# Reshaping a nanobody's contacts with an FAD-binding protein

One glutamate carries the only charge in a site otherwise built largely from leucines, glycines and other small residues. It belongs to the target, an FAD-binding PCMH-type domain-containing protein from Spirochaetota, whose sequence here may represent a single domain. The binder is a 121-residue nanobody.

Target sequence: MFYAGGTEINRLNSKVDAKVAISLAKLGLDTITDEGSYIRIGSMVTLQKLVESELVPQWLKDAALFCGSFTRRNMATVGGNLALMSDQSYLAPALLASRCRLLTANLTEGGAYSEDNIPIREYHAYHLQFGGTLILAISLSKDGRYVGTKRFSNSAQNSAAVTVGFGATQDSEQVIDHVRVFAAVHGGSVQRLDAVENAIENGELTTPADVQLAVHQAVAALDDYVGSSAYKRYIASEGVAQLFAAFLKGGAK

Starting nanobody: QVQLQESGGGLVQAGGSLRLSCAASGTISNSLVTGWYRQAPGKEREFVAAILLFNKKLYADSVKGRFTISRDNAKNTVYLQMNSLKPEDTAVYYCAVGNTLSLNAGAMDYWGQGTQVTVSS

Here is the predicted structure of the unmutated complex.
């Protein structure tokens, strides 16, 4: 609980702490708000709050529902699910594919504090392993971009073999642009499949079958107790192909 | 009221390892910053390592790759594993907890009594 109303806030006489406390209170870390051109989701918002909100797009509710337990969804937060972007993250592949922006708090060992608004890809690429960059909120643009996500678990106990995300924009001339393809494969990191992205944008991949083959070739996977490399690559490729097919049929709203 | 007690300090030869523990008398899992600081003779207290929101971890440049911070919420205990120790790591090490997002020592709400770490060459 970071909000005003505790003794922590009443101690805001320090030069740095007053600025930090004001920023946290202003952001409403456990709220979802409509900001006009975008929706802001605080990092302490629970997965269940995502599911229940009328402001949250269906693709993000679908990702939150990958966490099948009502009790677990009420304990898990957006910020907690994204902080390390593990191969088991419910939200990371979808949010990476959405190209959303993050409000971050940035702390250095020298004591400097700042806030920044960065693309989620910058967090994934440069800040994931460093503890000084903290997600405070997510901003989802209302620009009509298609985003889809799928998760494949081989047991009811929640070890997912693969979670995938796909996002794209298509203009009135049917030009596909801003393609993002991500796969979280058990035993590895969340992967950006930029060769597949480029091939779709260049018109080299036009059907779900084309996409399936390209993803199968691009995705990295290792054998482990969840499944073979071949199995995990197959289901990642099938998942992305299904999302591409849905995108071609007019997309998600 | 949180009371913090460090342990695990001592004398070690350069290149050696120590593990510091900080036991808390109250819940520290709700704190925004839980960390380790150190003070060498004649110097100001300086940041060493912290656990922040969502279990994100931050280290001073001088200790990156050698020190590891961790926390056991069930035991209300935070640890500092110190490997490849150098004579310049000699200091009194303090556990601290703060309820604002700040690493400045002046922003910490609760401090332990400290434990001496001495690294001989």
């Amino acid at each position: 609980m970071f909000y005003a109303g505790g003794t922590e806030i009443n101690r805001l006489n320090s030069k740095v702490d007053a600025k930090v406390a004001i920023s946290l209170a202003k952001l409403g870390l456990d709220t979802i708000t409509d900001e006009g051109s975008y929706i802001r989701i605080g990092s302490m918002v629970t997965l269940q709050k995502l599911v229940e909100s009328e402001l949250v797009p269906q693709w993000l509710k679908d990702a939150a529902l990958f966490c099948g337990s009502f009790t677990r969804r009420n304990m898990a937060t957006v910020g907690g699910n994204l902080a390390l972007m593990s191969d088991q993250s419910y939200l990371a592949p979808a949010l990476l594919a959405s190209r959303c922006r993050l409000l971050t708090a940035n702390l250095t060992e020298g004591g400097a504090y700042s806030e920044d608004n960065i693309p989620i890809r910058e967090y994934h690429a440069y800040h994931l392993q460093f503890g000084g960059t903290l997600i405070l909120a997510i901003s989802l643009s209302k620009d009509g971009r298609y985003v889809g996500t799928k998760r494949f678990s081989n047991s009811a106990q929640n070890s997912a073999a693969v979670t995938v995300g796909f996002g794209a924009t298509q203009d009135s001339e049917q030009v596909i642009d801003h393609v993002r393809v991500f796969a979280a494969v058990h035993g590895g990191s969340v992967q950006r499949l930029d060769a597949v992205e480029n091939a779709i944008e260049n018109g080299e991949l036009t059907t779900p079958a084309d996409v399936q083959l390209a993803v199968h070739q691009a995705v990295a996977a290792l054998d482990d107790y969840v499944g073979s490399s071949a199995y995990k690559r197959y289901i990642a490729s099938e998942g992305v192909a299904q999302l591409f097919a849905a995108f071609l049929k007019g997309g998600a709203k | 009221q949180v009371q913090l007690q460090e342990s695990g300090g001592g004398l070690v030869q350069a290149g050696g390892s120590l593990r510091l523990s900080c036991a808390a008398s109250g819940t520290i899992s709700n704190s925004l910053v839980t960390g380790w600081y150190r003070q060498a003779p004649g110097k100001e207290r300086e940041f060493v390592a912290a656990i922040l929101l969502f279990n994100k971890k931050l280290y001073a440049d001088s200790v990156k790759g050698r020190f590891t911070i961790s926390r056991d919420n069930a035991k209300n205990t935070v640890y500092l594993q110190m490997n490849s120790l150098k004579p310049e790591d000699t200091a009194v090490y303090y556990c601290a907890v703060g309820n604002t997002l700040s690493l400045n020592a002046g922003a910490m709400d609760y401090w332990g009594q400290g434990t001496q770490v001495t690294v001989s060459s």

Every structure and outcome here comes from computational prediction, and none has been measured. Residues are numbered sequentially along each chain, without an antibody numbering scheme.

The glutamate, target Glu109, lies against the nanobody's framework residues Phe47 and Asp61. CDR2 reaches from target Ser43 and Met44 to the stretch between Gly131 and Leu134, while CDR3 meets target Leu107 and Tyr113. Each mutant makes one change to the parent sequence, meaning the best design so far, and is compared with it.

## The side of the site around Leu107 and Glu109

The first mutant, L103Y, replaces a CDR3 leucine that rests against target Leu107. The change is predicted to impair binding greatly. No reliable pose emerges, so the tyrosine's contacts are unknown, but its long, rigid ring may not fit where the leucine does.

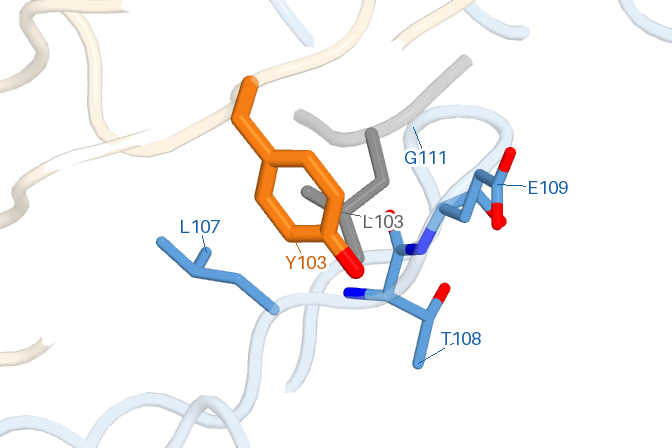
L103Y beside target Leu107, Thr108, Glu109 and Gly111, with the old side chain in gray, the new one in orange and target residues in blue. These views use one predicted model apiece and draw its polar contacts as dashes; the text follows the consensus of the predictions, so the two can differ.

Y59N exchanges a CDR2 tyrosine that only grazes target Glu109 for a smaller, polar asparagine. Binding is predicted to improve, and this mutant becomes the parent sequence. Asn59 has no lasting contact with the target, but its neighbors rearrange: binder Leu52 gains target Leu107 and Gly132, Leu53 gains Met44, and Leu58 loses Gly132. The benefit may be indirect, with the smaller residue letting CDR2 settle differently.

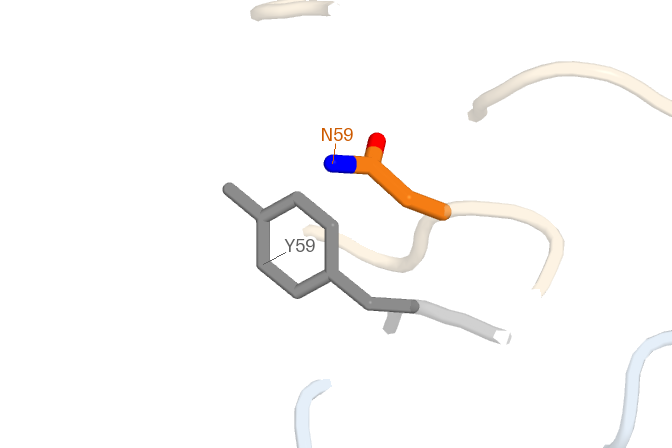
Y59N, with no target residue near enough to be drawn.

In CDR3, L101F enlarges a leucine that sits among target Leu27, Leu107, Tyr113 and Leu136 and forms a backbone hydrogen bond with Ile22. A large impairment of binding is predicted. The mutant has no trustworthy pose. Phenylalanine preserves the hydrophobic character, so its size or flat shape is the likelier problem.

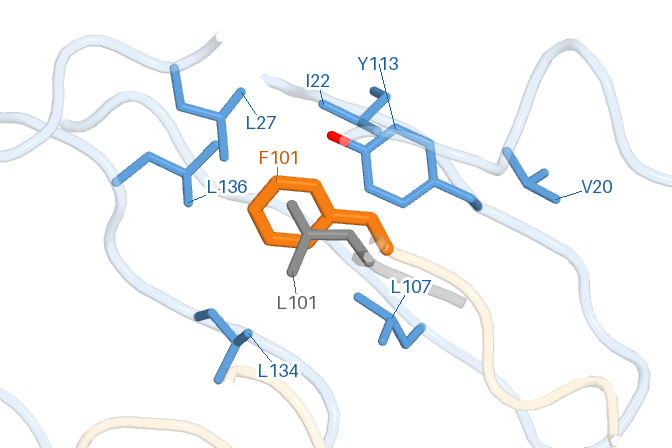
L101F laid onto the parent's pose, near target Ile22, Leu27, Leu107, Tyr113 and Leu136.

## The target loop at Gly131 and Gly132

K56P removes a CDR2 lysine that hydrogen-bonds to target Tyr123 and the backbone of Thr133, and also contacts Gly131 and Leu134. This change is predicted to improve binding and joins Y59N in the parent sequence.

The pose moves, placing Pro56 against target Gly132 and Thr133. Binder Lys57 gains a backbone-to-backbone hydrogen bond with target Gly131, and Leu58 regains Gly132. Meanwhile, binder Leu52 lets go of target Gly132 and Leu134, and Phe54 leaves Ala83. Glycines leave a loop's backbone exposed, and removing the long lysine may let the two main chains pair there.

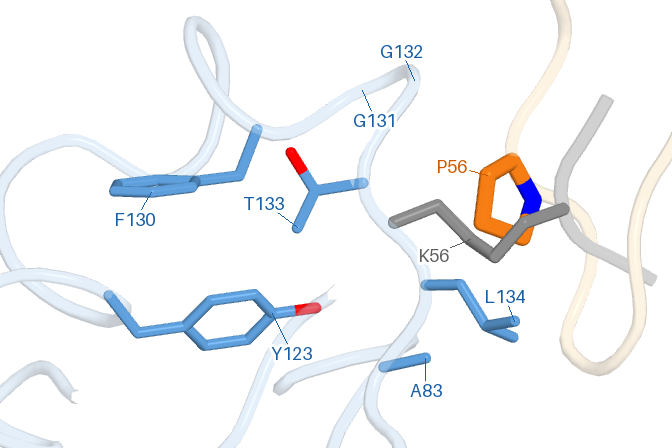
K56P with target Tyr123 and the stretch from Phe130 to Leu134.

## CDR3 and the surface near Tyr113

G106D puts a negative charge on a CDR3 glycine that has no steady contact with the target. Predicted binding stays about the same, and the parent sequence is kept. The aspartate also finds no partner, which probably explains why it is tolerated.

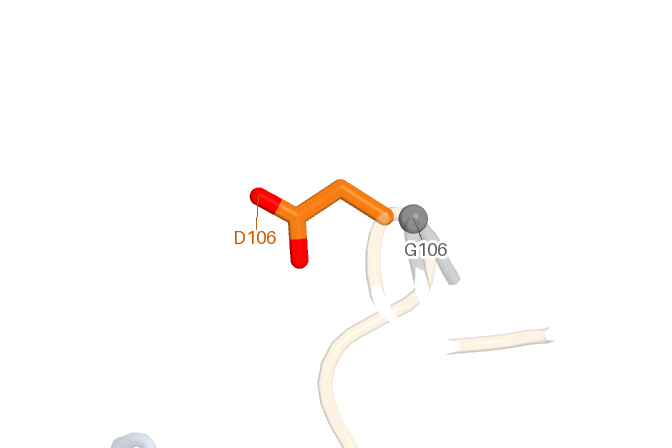
G106D, with no target residue within drawing distance.

L101I alters the branching of binder Leu101, whose packing partner in the current pose is target Tyr113. The prediction is that binding is severely impaired. In a shifted pose, the isoleucine touches target Leu27, Ala105, Leu107 and Tyr113, while binder Leu52 takes over from Pro56 at Gly132. This wider reach does not explain the loss. Together with L101F, the result suggests that the position needs leucine's particular shape.

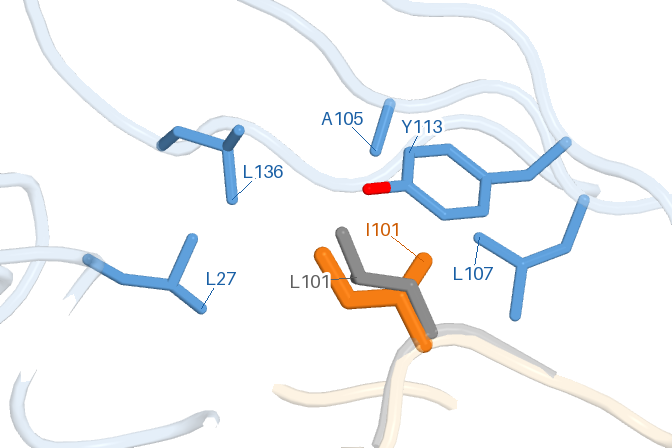
L101I near target Leu27, Ala105, Leu107, Tyr113 and Leu136, with the old binder laid onto the new pose.

## CDR2 at Gly79, Gly80 and the neighboring loop

F54Y adds a hydroxyl to a binder ring that lies against target Ser43, Met44, Gly79, Gly80 and Leu134. The mutant is predicted to impair binding. Tyr54 hydrogen-bonds to target Thr77 and the backbone of Ser43, but loses Met44 and Leu134. As the pose shifts, the backbone bond of binder Lys57 moves from Gly131 to Gly132, and binder Asn99 meets target Leu24. The new polar bonds apparently do not repay the lost hydrophobic packing and the cost of taking a hydroxyl out of water.

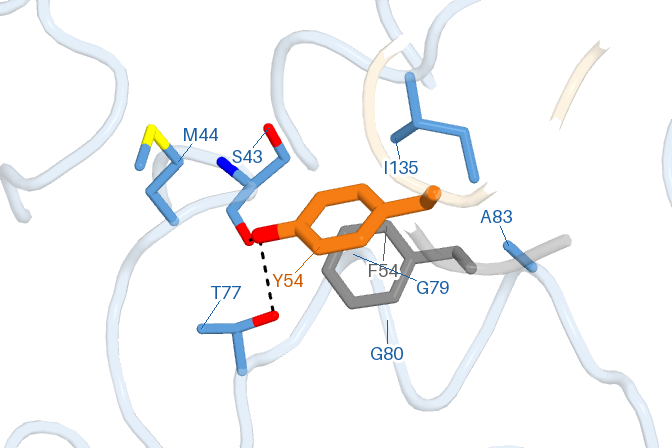
F54Y among target Ser43, Met44, Thr77, Gly79, Gly80 and Ala83.

P56G strips away the binder proline that contacts target Gly132 and Thr133. Binding is predicted to be essentially unchanged, so proline stays. Gly56 merely brushes target Gly131, and in the adjusted pose binder Leu52 reaches Gly132, Leu58 reaches Gly131 and Leu101 reaches Ala105. Since flexible glycine does about as well as rigid proline, the earlier gain probably owes more to removing lysine than to stiffening the loop.

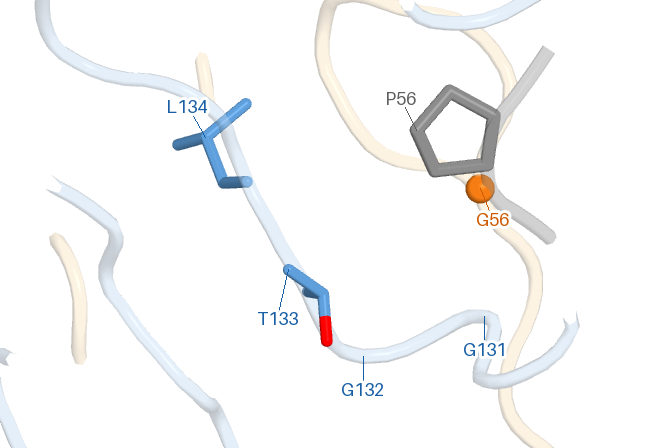
P56G beside target Gly131, Gly132, Thr133 and Leu134.

## The target stretch from Leu107 to Tyr113

L103M substitutes an unbranched chain for the binder leucine, which now contacts target Leu107, Thr108 and Glu109. Predicted binding is heavily impaired. Methionine keeps Leu107 and Thr108 but loses Glu109. The pose also moves: binder Leu52 displaces Pro56 at target Gly132, Leu58 gains Thr108 and Leu101 gains Ala105. A flexible chain may brace this stretch less well than leucine's compact fork.

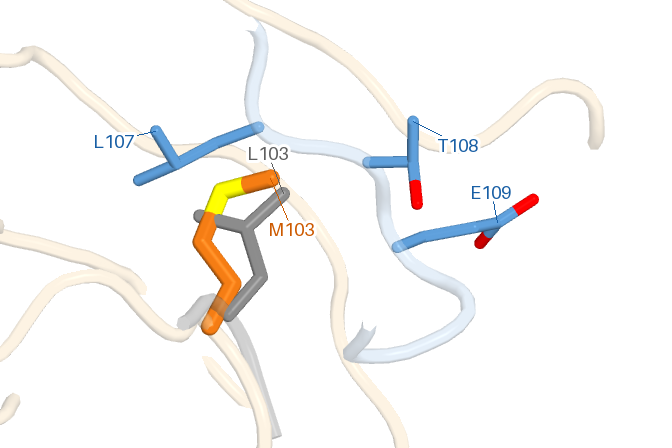
L103M against target Leu107, Thr108 and Glu109, with the old binder laid onto the new pose.

Next door, S102L enlarges a binder serine that lightly touches target Leu107 and Gly111. This change is predicted to impair binding. The leucine lies along target Gly111, Ala112 and Tyr113 in an altered pose, where binder Leu101 gains Ala105 and Leu52 again replaces Pro56 at Gly132. Making room for the added bulk may unsettle the leucines on either side.

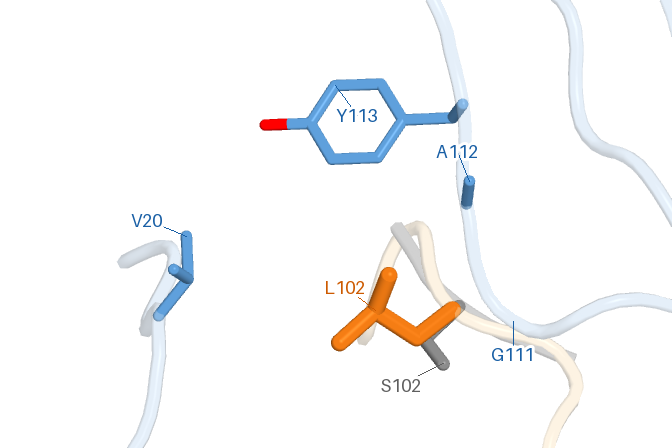
S102L near target Gly111, Ala112 and Tyr113, with the old binder laid onto the new pose.

## The rim of the interface

N30R places a long, positive side chain in CDR1, where asparagine just skims target Met44. A major impairment of binding is predicted. The arginine presses against Met44 without forming a salt bridge, and the pose shifts. A charge beside a nonpolar residue may be costly, though the contacts hardly account for so large an effect.

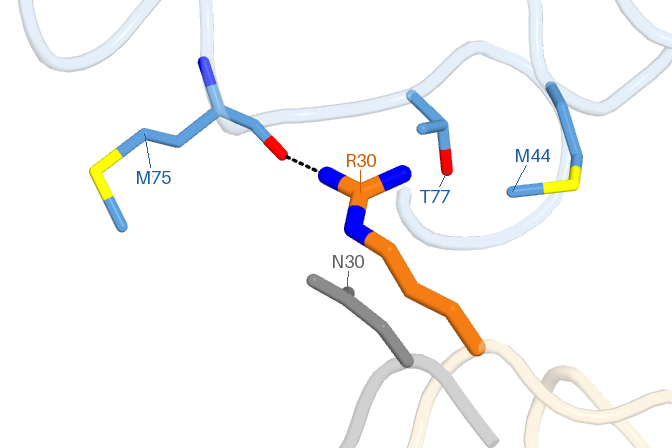
N30R near target Met44, Met75 and Thr77.

A107S adds a hydroxyl to the binder's Ala107, a CDR3 residue with no persistent target contact. The change is predicted to leave binding much as it is and is not carried forward. Although the pose moves, serine also stays clear of the target, so the hydroxyl probably has little to gain or disturb.

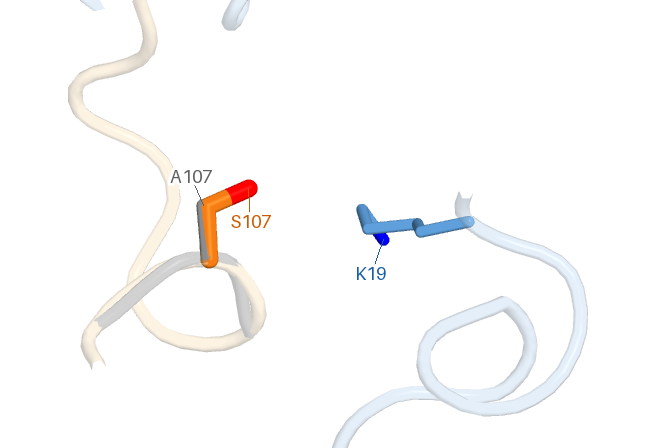
A107S with target Lys19, the old binder laid onto the new pose.

## CDR3 between Glu109 and Leu24

L103I moves the branch point of the binder leucine that spans target Leu107, Thr108 and Glu109. Binding is predicted to be strongly impaired. Isoleucine contacts Glu109 and Gly111 but leaves Leu107 and Thr108, while in the shifted pose binder Leu58 meets Leu107 and Leu101 meets Leu134. With tyrosine, methionine and isoleucine all faring poorly, the fit here seems to depend on leucine's exact geometry.

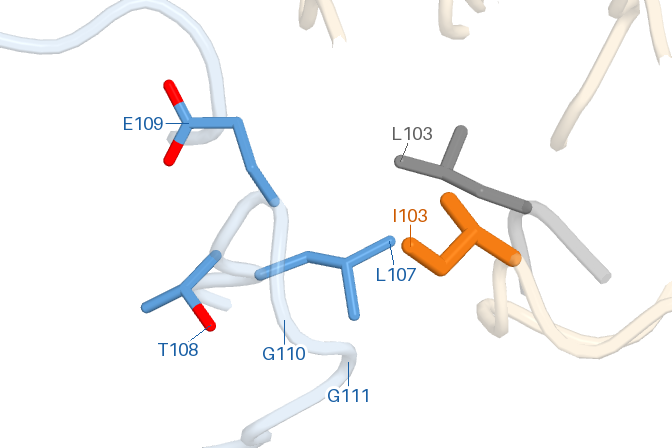
L103I along the target stretch from Leu107 to Gly111.

T100I makes a CDR3 threonine, in faint contact with target Leu24, larger and nonpolar. This is predicted to impair binding substantially. The isoleucine touches target Val16 instead, and the pose changes: binder Leu103 loses Thr108, Leu101 gains Leu134 and Leu52 gains Gly132. The new contact may draw CDR3 out of its preferred position.

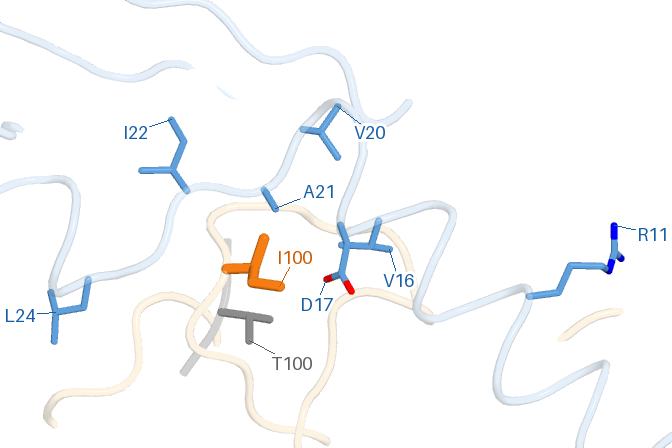
T100I near target Val16, Val20, Ile22 and Leu24.

## CDR2 beside Gly132

L58K introduces a positive charge at a binder leucine that leans on target Gly132. The prediction shows no appreciable change in binding, and the parent sequence stands. Lysine makes the same contact, perhaps using its hydrocarbon stem while its charged tip remains in water.

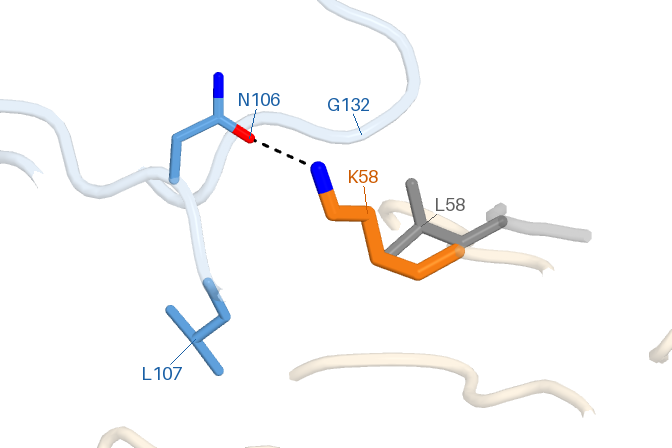
L58K with target Asn106, Leu107 and Gly132.

## What this target wants

The best design overall carries Y59N and K56P. It is predicted to bind far better than the starting nanobody, although confidence in its modelled interface is only moderate.

Final nanobody: QVQLQESGGGLVQAGGSLRLSCAASGTISNSLVTGWYRQAPGKEREFVAAILLFNPKLNADSVKGRFTISRDNAKNTVYLQMNSLKPEDTAVYYCAVGNTLSLNAGAMDYWGQGTQVTVSS

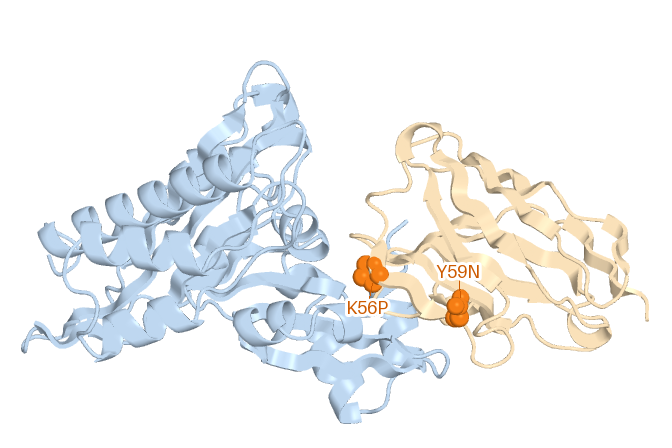
The final complex, with the target in pale blue, the binder in pale orange and the side chains that differ from the start as orange spheres.

The predictions favor a mostly hydrophobic interface with closely matched shapes. In CDR3, they favor leucine at both binder position 101, against target Tyr113, and position 103, against Leu107, Thr108 and Glu109. In CDR2, they prefer phenylalanine to tyrosine at position 54, across target Met44, Gly79, Gly80 and Leu134. Binder Leu52 and Leu53 add packing on target Leu107 and Met44, and Phe47 on Glu109, though none of these three was varied.

The models also favor asparagine over tyrosine at binder position 59 and a compact proline or glycine at 56, beside the backbone bond between binder Lys57 and target Gly131. They tolerate lysine at binder position 58, aspartate at 106 and serine at 107. They argue against reshaping the two CDR3 leucines, putting bulkier hydrophobic residues at binder positions 100 and 102, or placing arginine at 30. On this surface, an extra contact or hydrogen bond is often predicted to be worth less than the fit it disturbs.